Fitting a minibinder to a DUF523 protein

An arginine stands out at this site, its long, charged side chain sharing a helix with an exposed patch of isoleucine, glycine and leucine. The target is a DUF523 domain-containing protein from Bacillota, possibly just one domain of it, and the binder is a helical minibinder of 64 residues. All structures and binding changes here are computed, not measured at the bench.

Target: MRKPKILISSCLLGLPARYNGAQEVHPFVEALEEKYELIAVCPEMLGGLAVPRPPAEIVGKRVIDKEGRDVTYEYEEGAQRVLDIAKGLSIKLAVFQERSPSCGHGWIHDGTFTDGMVEGDGICAKLLLENGIRIVGDSRIEELL

Starting binder: MSRIERILDSILQMLKQMAESSVFSDEQILKFAEKQVKALDLTDDEAEEFIKQLDEILEERRQQ

Co-folded model of the target and the binder:
Amino acid sequence: MRKPKILISSCLLGLPARYNGAQEVHPFVEALEEKYELIAVCPEMLGGLAVPRPPAEIVGKRVIDKEGRDVTYEYEEGAQRVLDIAKGLSIKLAVFQERSPSCGHGWIHDGTFTDGMVEGDGICAKLLLENGIRIVGDSRIEELL
Amino acid sequence: MSRIERILDSILQMLKQMAESSVFSDEQILKFAEKQVKALDLTDDEAEEFIKQLDEILEERRQQ
């Protein structure tokens, strides 16, 4: 029987560090791969943002990076591409990195570029939720096992 | 453009961003690409086109 497909934030896979040598893969991610086919997405890369890049936070209706650049368009474009992937593959579940201005669900940074948090959803997370896709944060992966 | 072609285009966009970055090796990019397309159950024609475009991305990287 084929495993169902789910989305996962690419940062949770540790792909660069894993392929550079003896980096450990998180035990929950390995268990998750036994149950699901993981489709890795990075909304920021899909929207054309560099790796590495300055941290960003949601400020009002915009996404502003720590250098003061407005990167809202890139975040929105990336989110749409993630949604297109999910719809194209009939994916109903995403495992997303918490607190991220793109992938965060429930709590995100408050736009002050401090450790402050506010209730809300990142740009991509909000779009997926509006389209009926469930989001599980990376601290709760064990619930899917 | 078909549904699968749009998905592959998005995966190629991620691979392009990875290839433009100094933090990823060619091996890491290829391994990421392999894992992603394996999950998609591509036809032979779709896989051939994807590999062609991936090769172009890596060739462009070597020229930078």

The binder's first helix runs past that arginine, target R81, and over target I85, L46 and M45. The following loop meets target P16 and V51, and the second helix covers target L15 and A40. Each variant is built on and compared with the working design, the best so far. Substitutions are always in the binder.

What do Q13→I and Q28→M do?

Result: Predicted stability is about the same, so the starting binder remains the working design. Isoleucine keeps glutamine's contact with target L46 and reaches R81, but binder D9 loses its salt bridge to that arginine. Position 28 only grazes the target either way.

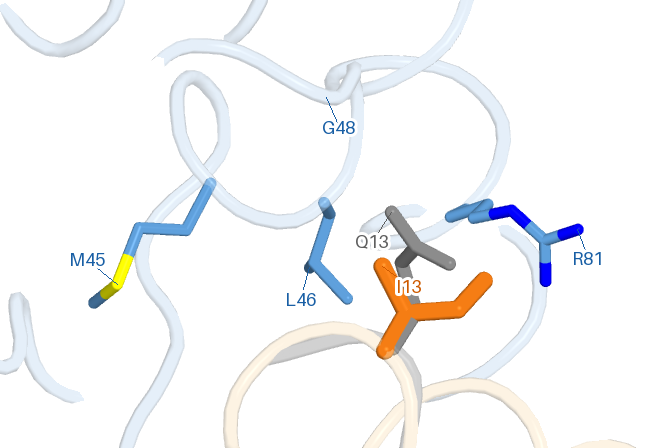
Q13→I near target L46 and R81, with the old side chain gray, the new one orange and target residues blue. Here and below, any dashes link polar atoms that lie close in one sampled model; a bond that most other predictions lack is treated as absent in the text.

How about R3→K with F24→H?

Result: The pair is predicted to destabilize the complex. Lysine gives up arginine's hydrogen bond to the target G88 backbone. Histidine still lies against target P16 and V51 and bonds to the P16 backbone, but binder S21 loses its backbone bond to V51. Either lost bond could matter.

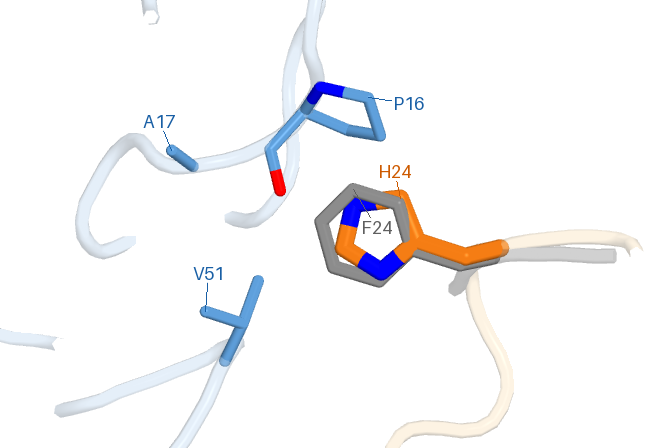
F24→H beside target P16, A17 and V51.

What follows from M14→E, Q28→M and K31→N?

Result: Together they destabilize the modelled complex. Methionine 14 rests on target V41, C42 and L46, whereas glutamate hydrogen-bonds to target S10 and the C42 backbone. Burying a charge can be costly, but no substitution is isolated here. Positions 28 and 31 make little or no contact.

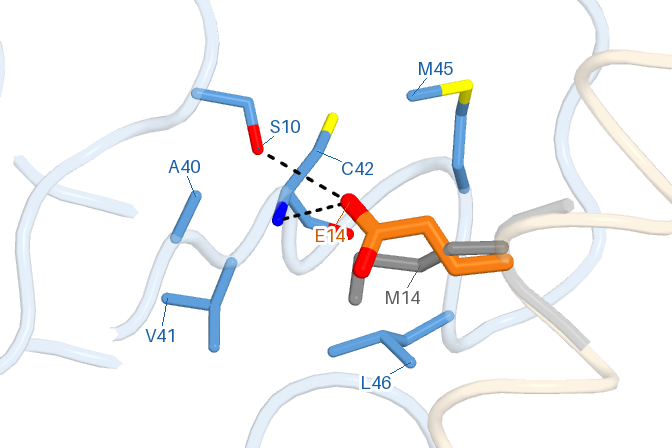
M14→E among target S10, V41, C42, M45 and L46.

What happens with F24→L, Q28→V and L40→F?

Result: A large destabilization is predicted. Leucine 24 keeps target P16 but loses V51, perhaps because it spans less than phenylalanine. Valine 28 makes no lasting contact, and position 40 sits against target L89 as before.

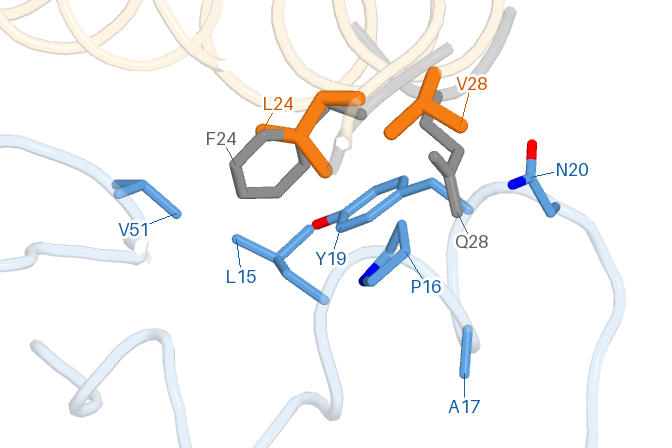
F24→L and Q28→V near target L15, P16 and V51.

What about I7→A, K31→F and A39→V?

Result: These are predicted to destabilize the complex severely. No reliable bound arrangement emerges, so the new contacts cannot be read. Alanine removes much of a side chain that covered target I85, G88 and L89, a plausible but unproven cause.

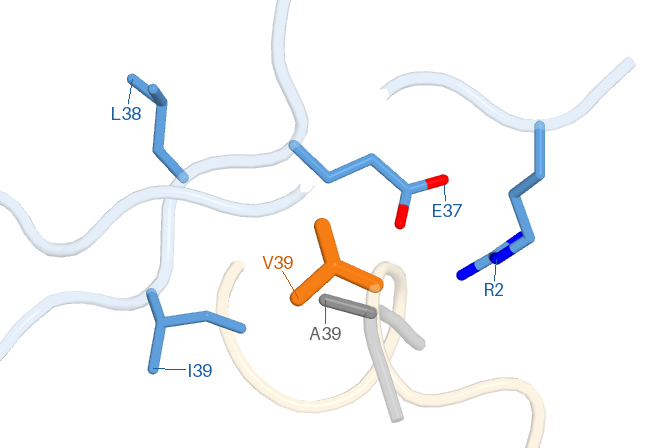
A39→V beside target R2, E37, L38 and I39.

And if I7→A comes with D9→E and F24→L?

Result: Again the prediction is a strongly destabilized complex. Alanine 7 retains only target L89, glutamate 9 drops aspartate's salt bridge to target R81, and leucine 24 slips off the target. Binder Q13 gains a hydrogen bond to R81, apparently too little to compensate.

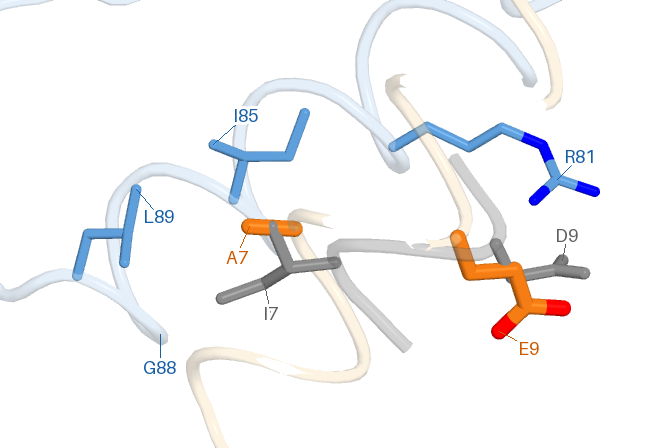
I7→A and D9→E along target R81, I85, G88 and L89.

How do Q17→R and F32→W fare?

Result: They are predicted to destabilize the complex greatly. Position 17 still meets target M45 and G48, and position 32 still meets target L15 and A40. Both side chains grow, so crowding is possible, but the contacts do not explain the outcome.

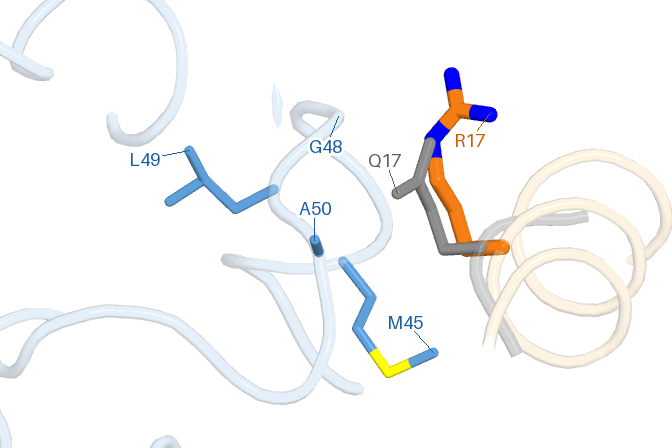
Q17→R beside target M45, G48, L49 and A50.

What comes of I4→M and S10→L?

Result: This pair is predicted to stabilize the complex, and both substitutions enter the working design. Serine 10 hydrogen-bonded to target R81, whereas leucine lies against both R81 and I85. An arginine's carbon stem offers a greasy surface, which probably suits leucine. Binder R6 gains a salt bridge to target D84 as binder D9 loses its own to R81. Methionine 4 only brushes target L89, though its share cannot be separated.

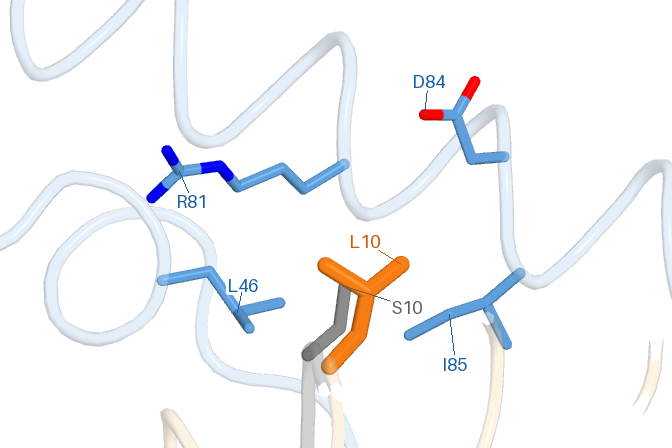
S10→L among target L46, R81, D84 and I85.

What do Q17→T and F24→M change?

Result: Computed stability hardly moves, and neither is kept. In the working design, glutamine 17 bonds to the backbone of target G48 and L49, while the shorter threonine only touches M45. Position 24 trades target V51 for L15. Binder S21 loses its bond to V51 and binder Q13 gains one to target R81, so gains may offset losses.

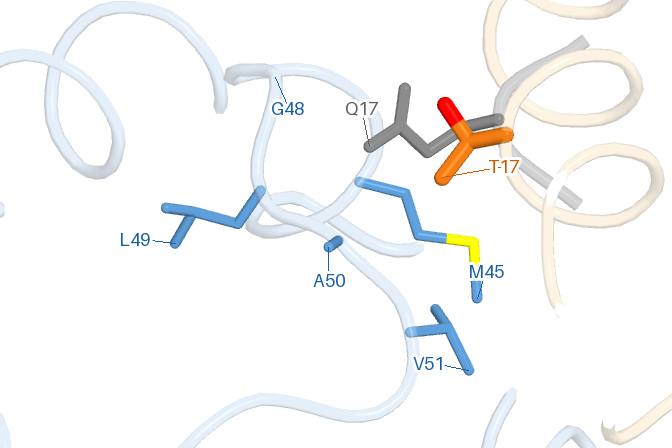
Q17→T near target M45, G48 and L49.

What is the effect of I7→L with L10→Y?

Result: The modelled complex is sharply destabilized. Leucine 7 keeps isoleucine's partners. Tyrosine 10 adds a hydrogen bond to target D84, but binder R6 loses its salt bridge there, and binder Q17 its bond to target G48. The bulky ring may shift the helix, or position 7 may need isoleucine's shape.

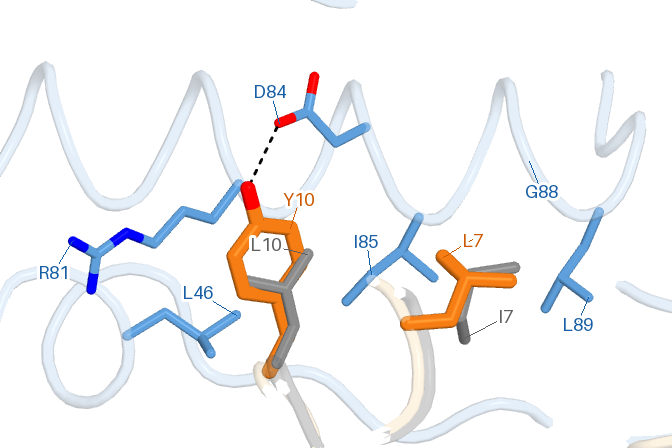
L10→Y and I7→L along target R81, D84, I85 and L89.

How about L10→M with Q28→M?

Result: Destabilization is predicted. Methionine 10 keeps target R81 and I85 and extends to D84, while position 28 drifts from the fringe of target L15 and P16 toward Y19. These contacts offer no clear explanation.

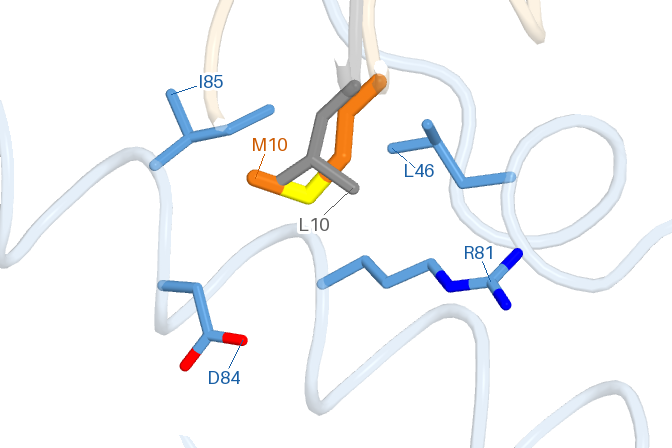
L10→M among target L46, R81, D84 and I85.

What about L10→I, Q36→L and D41→E?

Result: They leave predicted stability essentially unchanged and are not kept. Isoleucine 10 has leucine's partners, suggesting that either branched side chain fits. Leucine 36 trades glutamine's bond to the target A40 backbone for contact with I39. Glutamate 41 preserves salt bridges to target R2 and K5 but approaches the like-charged E37.

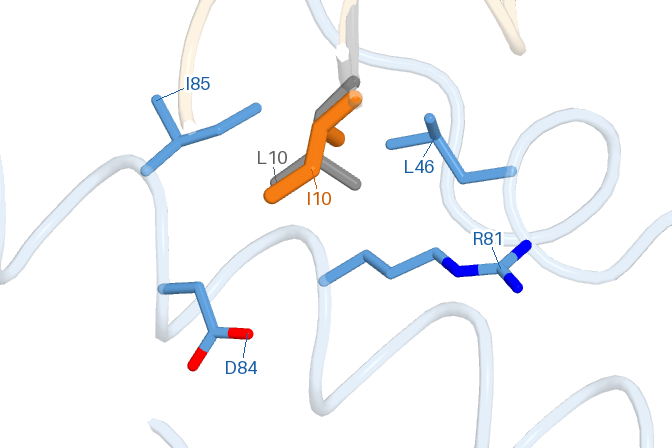
L10→I among target L46, R81, D84 and I85.

Where do M18→Q and Q28→M lead?

Result: No real change in stability is predicted, and the working design stays. Glutamine 18 rests on target M45 as methionine did, so a polar side chain of similar length seems acceptable. Position 28 remains at the margin.

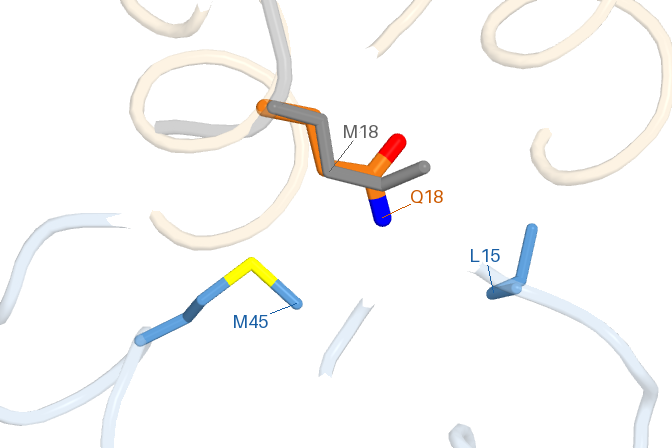
M18→Q beside target L15 and M45.

What happens with Q13→V, Q28→M and A39→V?

Result: The trio is predicted to stabilize the complex and is carried forward. Glutamine 13 only skimmed target R81, whereas valine settles on the hydrophobic L46. Methionine 28 now lies against target P16. Position 39, once loosely attached, meets target E37 and hydrogen-bonds through its backbone to R2 and K5. These gains apparently outweigh losses such as binder I7's contact with target I85. Since Q28→M and A39→V also appear in destabilized variants, neither can claim the credit alone.

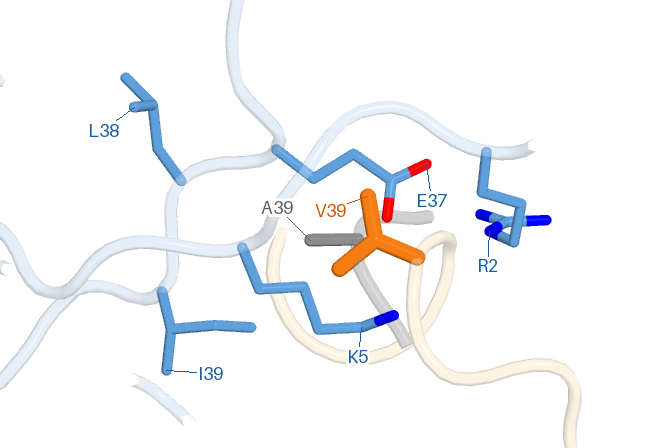
A39→V beside target R2, K5, E37 and I39.

What do Q17→L, M18→Y and K38→E bring?

Result: The prediction is severe destabilization, with no dependable placement of the binder. Leucine cannot make glutamine's bond to the target L49 backbone, tyrosine may crowd target L15 and M45, and glutamate reverses a charge near target R2. Which matters is unresolved.

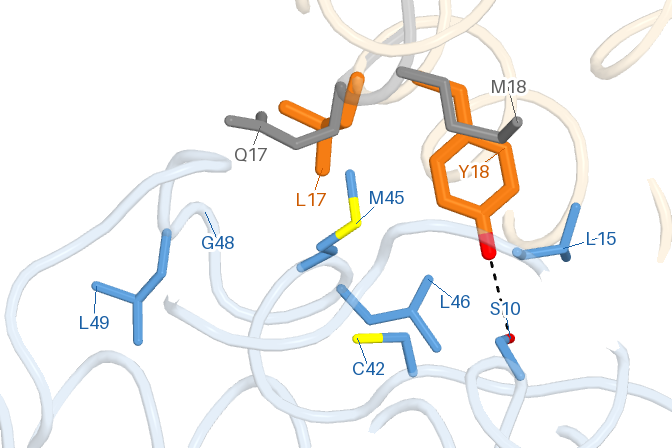
Q17→L and M18→Y near target L15, M45, G48 and L49.

How does M14→E fare alongside V23→M?

Result: Predicted stability is about level, and neither is adopted. Glutamate keeps methionine's contacts with target V41 and L46 and again bonds to target S10 and the C42 backbone, which may repay the cost of burial. The earlier loss therefore need not come from glutamate alone. Methionine 23 adds target G21 to valine's contacts with P16 and V51.

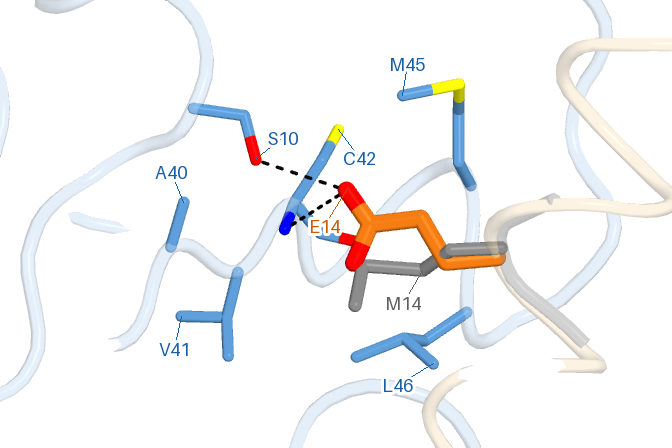
M14→E among target S10, V41, C42, M45 and L46.

The best design overall carries I4→M, S10→L, Q13→V, Q28→M and A39→V. Its complex is confidently modelled and predicted to be far more stable than the starting one.

Final binder: MSRMERILDLILVMLKQMAESSVFSDEMILKFAEKQVKVLDLTDDEAEEFIKQLDEILEERRQQ

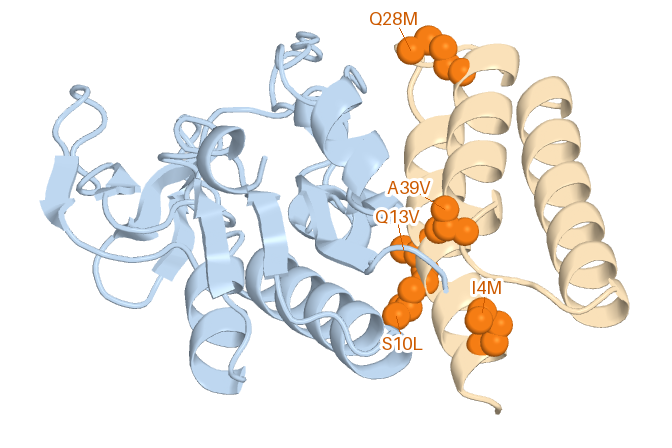
The final complex, with the target pale blue, the binder pale orange and side chains that differ from the start as orange spheres.

For this target, the predictions favor compact hydrophobic side chains along the binder's first helix: isoleucine at 7 against target G88 and L89, leucine or isoleucine at 10 against R81 and I85, and valine at 13 against L46. Binder M14 and M18 cover target V41, L46 and M45, though glutamate and glutamine, respectively, can be tolerated. Further along, the favored design has phenylalanines at 24 and 32 and methionine at 28 over the target's L15, P16, A40 and V51.

Polar anchors complete the modelled interface. Binder Q17, S21, Q36 and V39 make hydrogen bonds, and binder R6, K35 and D41 pair with target D84, E33 and R2. The predictions argue against replacing I7, putting leucine at 24, or adding bulk at 10, 17, 18 or 32, although each of these was tried only alongside other substitutions.